Q: What surface does this minibinder cover on its target, a DUF5675 domain-containing protein from Thermoflexibacter ruber?

Target: MKAYKVEGIYCIQQEEKKEGIDSCKVILNVYHRVSGKPITNGTAFFSNVLKIEILNGQAIGNIPVGKYDIGITNLNSLPFSIKGLKLINKKLVVINCYLGNSLQF

Starting binder: SLLAFAAEDIRQAARKLRETGKPISFEIVMAARAGEEPEEEEFVFRGKNGDLPVILKSSASPEEREAEARVVREEKARFAAQ

Predicted complex (target, then binder):
Amino acid sequence: MKAYKVEGIYCIQQEEKKEGIDSCKVILNVYHRVSGKPITNGTAFFSNVLKIEILNGQAIGNIPVGKYDIGITNLNSLPFSIKGLKLINKKLVVINCYLGNSLQF
Amino acid sequence: SLLAFAAEDIRQAARKLRETGKPISFEIVMAARAGEEPEEEEFVFRGKNGDLPVILKSSASPEEREAEARVVREEKARFAAQ
């Protein structure tokens, strides 16, 4: 039997939002990569300045503009992070995150 | 491949572009490994209501990507059979 790590992968969609005061609207949709099912509970960390709870596979917030490392914690997944993401005023950023895990064959 | 993995996300982004007409930037990233710079590739999906540019980023070698894709495909098949 061999064990393999399946890495996390993410997709970012950015579009204009007409409103915002030095903030970016962020929607994180968080899934298990293999099953495709939502990760129903967890926490998203924006560097060490903000955290948003993941509820029903989703974390939503208006995040101050800046450059962030986004970390996601969940009991059954490998560590997942997005490094150096620049969040810009008056943008909507949708990030679909597919968290990896160790697989044993 | 990364494009095959994210096919539904690409379709959804293209549908949203078609429905709203708003510019959408779209990027797919395999989680980067420490100390490695990801390779970038750009594709354009053309449609009746505009083009969807898609940027792919990965620090995995082509061989590693193929091996991982095979493992993921096999596990998805086992999961679907339950």

A: It covers an exposed strand edge and the neighboring sheet and loops, pairing one strand with the target and laying two helices alongside. All structures and binding outcomes here are computed, not measured.

Q: What is the net effect of the binder swap Phe5→Arg? This first-helix ring rests on target Ile9, Arg33 and Tyr98.

A: A large predicted loss in binding, with no reliable pose. Arginine probably sacrifices ring packing while bringing positive charge near target Arg33.

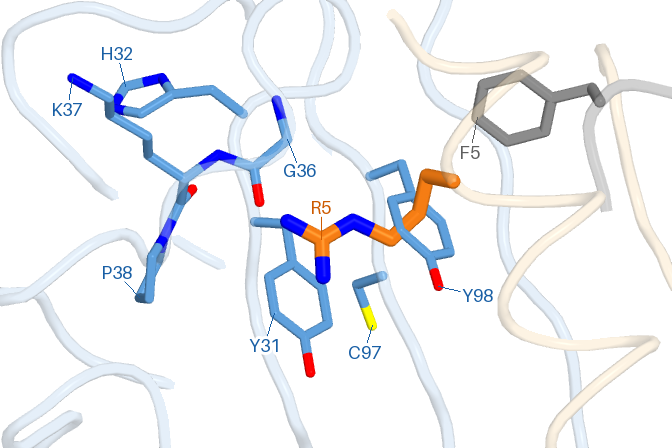
Phe5→Arg overlaid on the earlier pose, old side chain gray, new orange, and target residues including Gly36 and Tyr98 blue. The close-ups each come from a single predicted structure, whose polar contacts are dashed; the text follows the consensus of the predictions, so the two can differ.

Q: What would you expect from Ala6→Asn/Val72→Ile/Phe79→Tyr? Ala6 grazes target Cys11; on the second helix, Val72 meets target Val6, and Phe79 target Ser35 and Lys37.

A: Expect much weaker binding. No convincing pose emerges, and no single swap can be blamed.

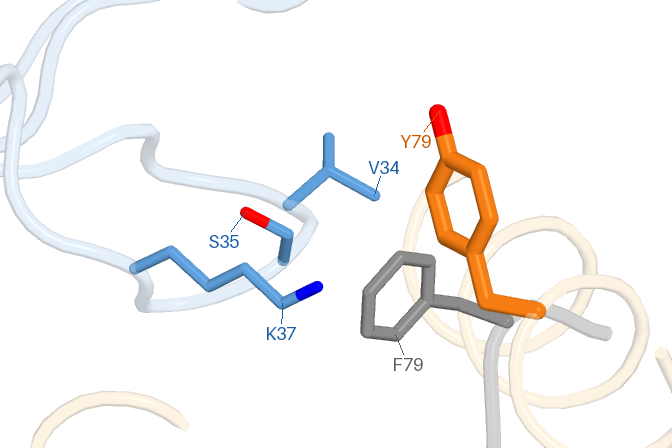
Phe79→Tyr beside target Val34, Ser35 and Lys37.

Q: How does Phe26→Arg/Glu75→Met/Phe79→Leu change affinity? Phe26, on the strand, touches target Cys11 and Gln13; the other two cover target Val34, Leu103, Ser35 and Lys37.

A: It sharply lowers predicted affinity, leaving the placement uncertain. Charge may suit the Phe26 site poorly, though this round cannot isolate that.

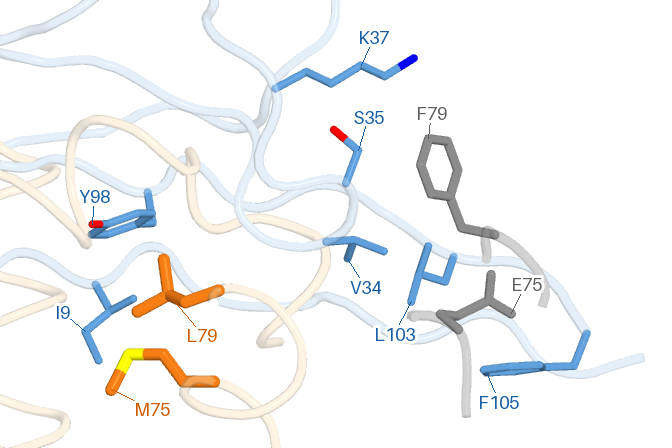
Glu75→Met/Phe79→Leu overlaid near target Val34, Lys37 and Leu103.

Q: Does binding survive Ala13→Ser/Phe26→His/Phe79→Leu intact? It replaces the same two rings and a first-helix alanine that brushes target Gln13.

A: No, modelled binding weakens greatly, without a dependable pose. Losing hydrophobic surface from those rings could explain both rounds.

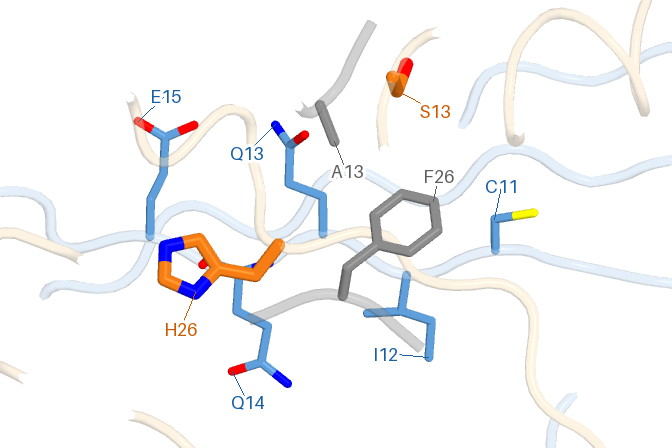
Phe26→His/Ala13→Ser overlaid near target Cys11 and Gln13.

Q: Does Ala31→Pro/Glu68→Tyr/Lys76→Ala improve or spoil binding? Ala31 pairs backbones with target Gly8. Glu68 hydrogen-bonds to target Glu7's backbone and salt-bridges target Arg33, while Lys76 touches target Val34.

A: It is predicted to spoil it. Pro31 only skims target Glu7, and Tyr68 and Ala76 hold no lasting contact. Proline lacks an amide hydrogen, so it may disrupt strand pairing.

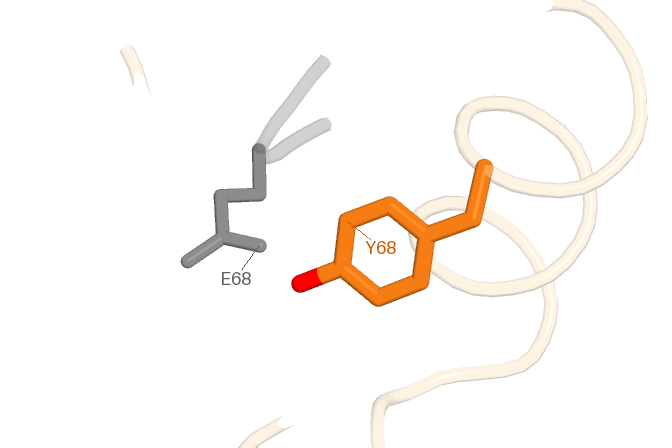
Glu68→Tyr, with no target residue close enough to draw.

Q: How does Glu68→Phe alone alter the interaction, replacing the glutamate that bonds to target Glu7 and Arg33?

A: The predicted interaction is enhanced, and this replaces the starting binder as the working design. Phe68 lies against target Ile9, and binder Leu2 gains target Arg33 and Tyr98. Nonpolar packing seems worth more here than the polar bonds.

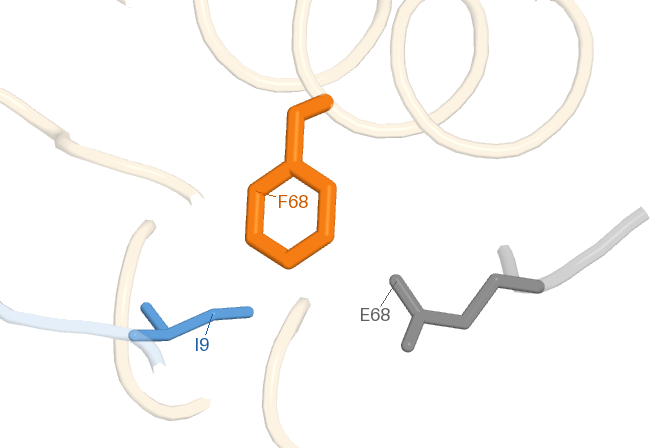
Glu68→Phe beside target Ile9.

Q: What is the net effect of Ser25→Thr, where the binder's backbone bonds to target Gln14?

A: A large computed loss, with no trustworthy pose. Threonine usually suits strands, and the contacts don't explain this result.

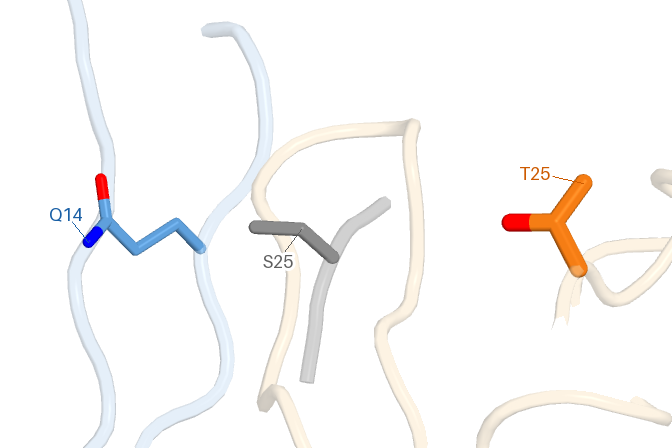
Ser25→Thr overlaid near target Gln14.

Q: What would you expect from binder Arg33→Asn, at a loop position without a steady partner?

A: Expect weaker binding, likely. Asn33 lightly brushes target Tyr4 and Glu7, which offers no clear reason.

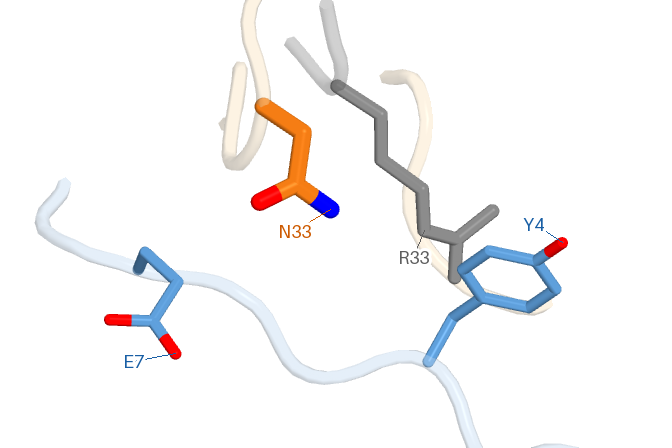
Binder Arg33→Asn beside target Tyr4 and Glu7.

Q: How does Ala34→Glu change affinity? This loop residue also lacks a stable target contact.

A: Predicted affinity stays about level, probably because Glu34 finds no partner either. The swap is not kept.

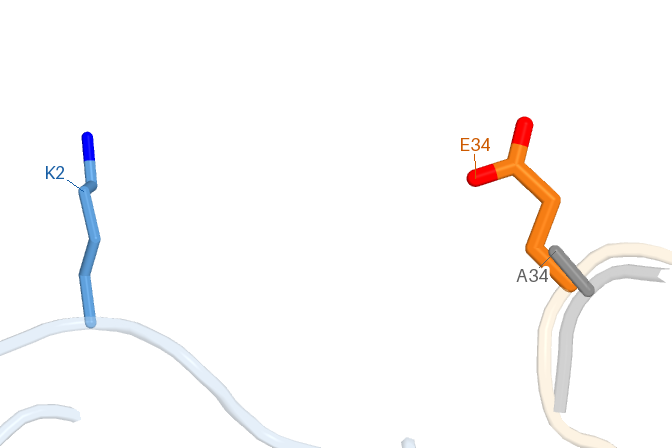
Ala34→Glu near target Lys2.

Q: Does binding survive Asp9→Glu/Ala32→Asn/Ala34→Glu intact? Asp9, on the first helix, touches target Cys11 and hydrogen-bonds to target Asn96 and Tyr98; neither loop alanine holds a contact.

A: Yes, and it is predicted to improve, so all three join the working design. Glu9 keeps those bonds and adds packing against target Tyr98. Asn32 settles on target Tyr4, which Glu34 grazes. Since Ala34→Glu alone is neutral, Glu9's longer reach or Asn32's new contact seems the likelier cause.

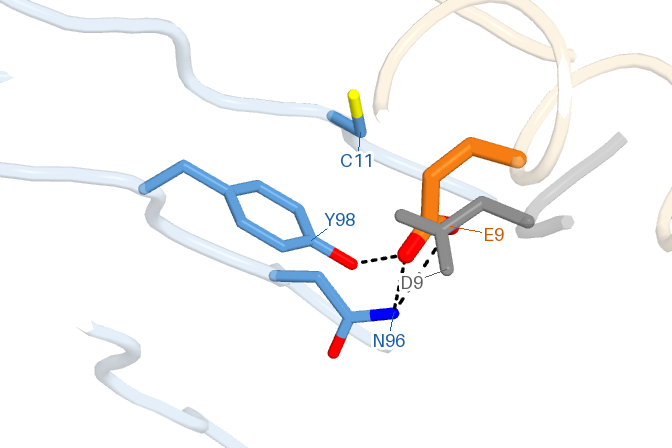
Asp9→Glu beside target Cys11, Asn96 and Tyr98.

Q: Does Ser25→Thr/Phe26→Met/Phe68→Gln tend to help or harm binding? The old residues meet target Gln14, Cys11 and Ile9, respectively.

A: It harms modelled binding. Thr25 keeps the backbone bond, Met26 shifts to target Gln13, and Gln68 loses target Ile9. Lost ring packing is plausible, but Thr25 is already costly alone.

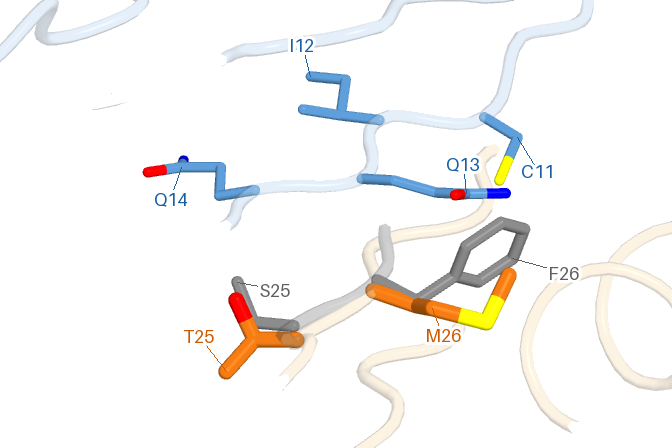
Phe26→Met/Ser25→Thr along target Cys11 through Gln14.

Q: How does Ala6→Leu/Ser25→Thr/Phe26→Met alter the interaction? The strand swaps repeat, and Ala6 now skims target Ile9.

A: The predicted interaction is diminished. The pose shifts, Leu6 finds no steady partner, and binder Leu2 and Phe5 lose target Arg33. Met26 again trades target Cys11 for Gln13. With Phe68 retained, suspicion falls on the strand swaps, though leucine's bulk may contribute.

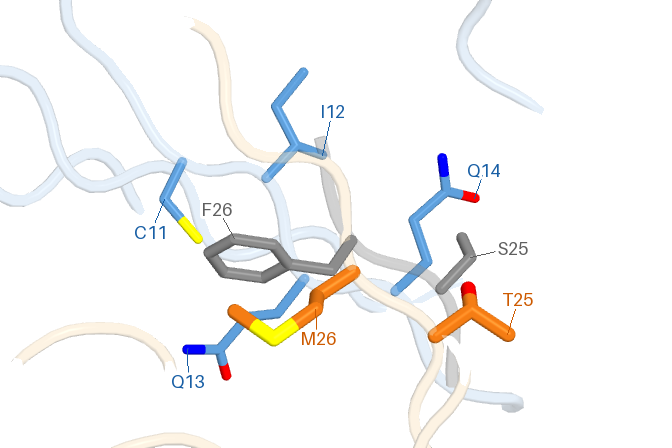
Ser25→Thr/Phe26→Met along target Cys11 through Gln14.

Q: What is the net effect of Phe26→Asn/Glu34→Pro/Ala60→Gly? Phe26 covers target Cys11; in the loops, Glu34 brushes target Tyr4, and Ala60 target Ala3, Tyr4 and Val6.

A: A net loss in predicted binding. Pro34 leans on target Tyr4, but Gly60 loses touch and Asn26 only grazes the target strand. A small polar group probably cannot replace the ring.

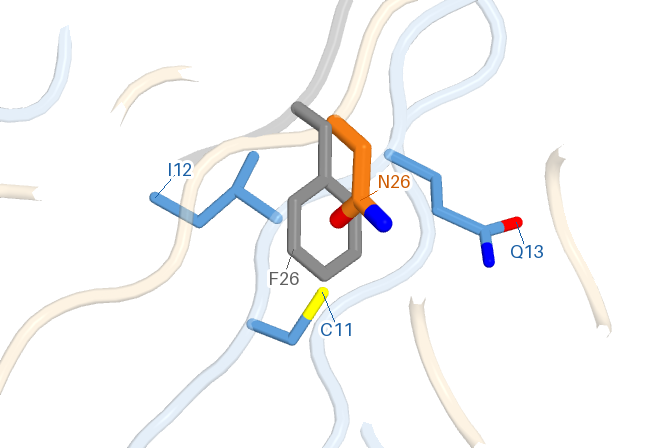
Phe26→Asn beside target Cys11, Ile12 and Gln13.

Q: What would you expect from Phe68→Ala, at the contact with target Ile9?

A: Expect weaker binding. Ala68 makes no lasting contact, and binder Phe5 loses target Arg33. This single swap suggests that the ring itself contributes, beyond merely removing glutamate's charge.

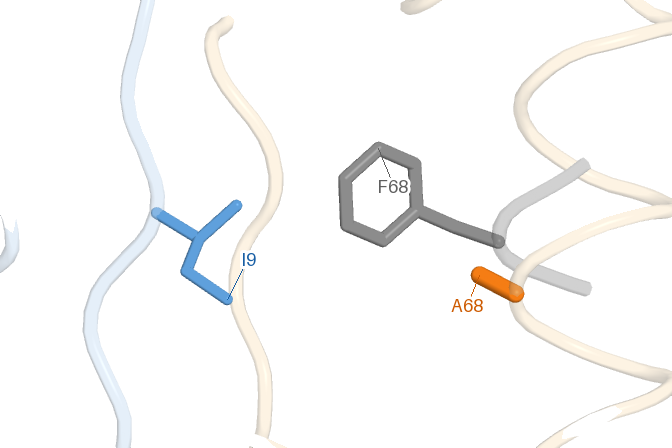
Phe68→Ala beside target Ile9.

Q: How does Lys22→Arg/Glu27→Lys/Ile28→Val change affinity? Loop residue Lys22 skims target Glu15 and Glu16, Glu27 pairs with and rests against target Ile12, and Ile28 touches target Ile9.

A: Computed affinity falls steeply, with no settled pose. The charge reversal or the shorter valine could be responsible, but the swaps cannot be separated.

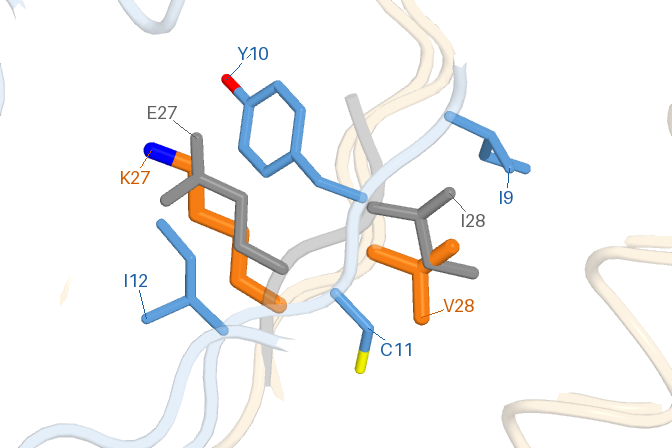
Glu27→Lys/Ile28→Val along target Ile9 through Ile12.

Q: Does binding survive Glu37→Leu, at a loop position with no regular target contact?

A: Yes, it is predicted to stay about the same, and the swap is not kept. Leu37 also stays off the target, so its hydrophobicity presumably adds nothing.

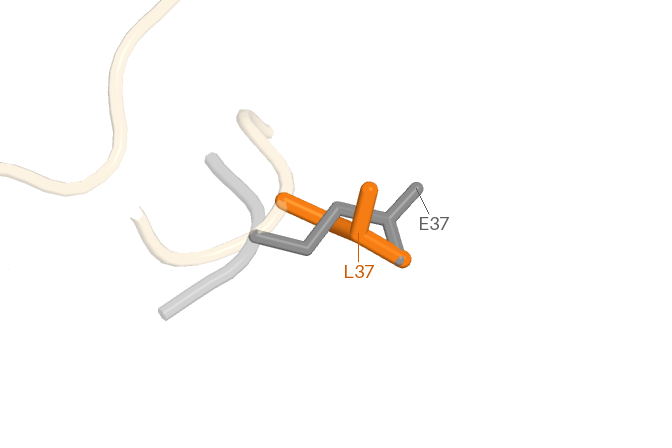
Glu37→Leu, with no target residue close enough to draw.

Q: Does Phe5→Gln/Ala31→Asn/Arg33→Lys improve or spoil binding? Phe5 touches target Arg33, Val34, Gly36 and Tyr98. Ala31 pairs with target Glu7 and Gly8 and touches target Tyr10, while binder Arg33 grazes target Glu7 and Leu78.

A: It is predicted to spoil it badly, leaving no reliable pose. Losing the Phe5 ring would fit the first round, though crowding by Asn31 or replacing binder Arg33 may also matter.

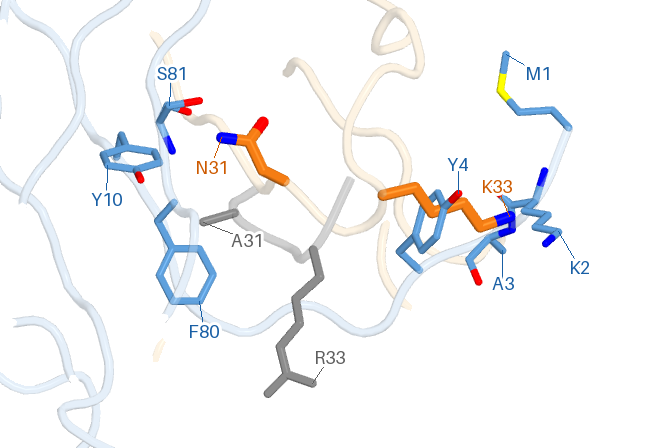
Ala31→Asn/Arg33→Lys overlaid near target Tyr4 and Tyr10.

Q: Which design comes out best overall?

A: The one carrying Asp9→Glu/Ala32→Asn/Ala34→Glu/Glu68→Phe. Its predicted binding is far better than the starting binder's, and its interface is confidently modelled.

Final binder: SLLAFAAEEIRQAARKLRETGKPISFEIVMANREGEEPEEEEFVFRGKNGDLPVILKSSASPEEREAFARVVREEKARFAAQ

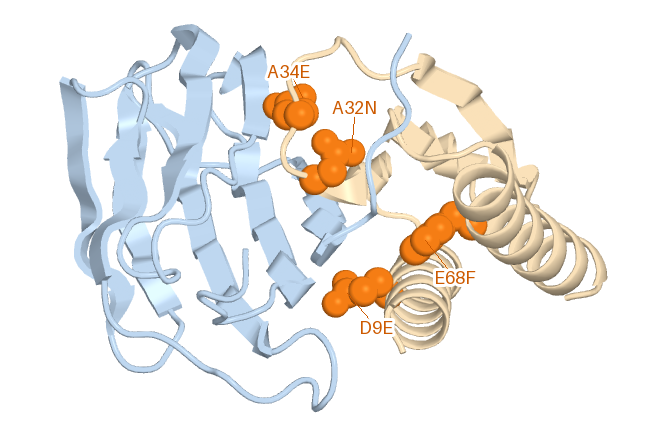
The final complex, target pale blue and binder pale orange, with changed side chains as orange spheres.

Q: What does this target want from a binder?

A: The predictions favor a strand paired along target Glu7 to Gln14 through the backbones of binder Ser25, Glu27, Val29 and Ala31. Around it, they favor three nonpolar rings: Phe5 against target Arg33 and Tyr98, Phe26 on target Cys11, and Phe68 on target Ile9. Single swaps support Phe5 and Phe68, whereas the case for Phe26 rests on combinations. Binder Glu9, bonding to target Asn96 and Tyr98, and Asn32, on target Tyr4, are favored as part of a group.

They disfavor making those rings small, polar or charged, along with threonine at binder position 25, asparagine at 33 and, less certainly, proline or asparagine at 31. Lone swaps that leave a loop residue off the target, as at binder positions 34 and 37, bring no predicted gain.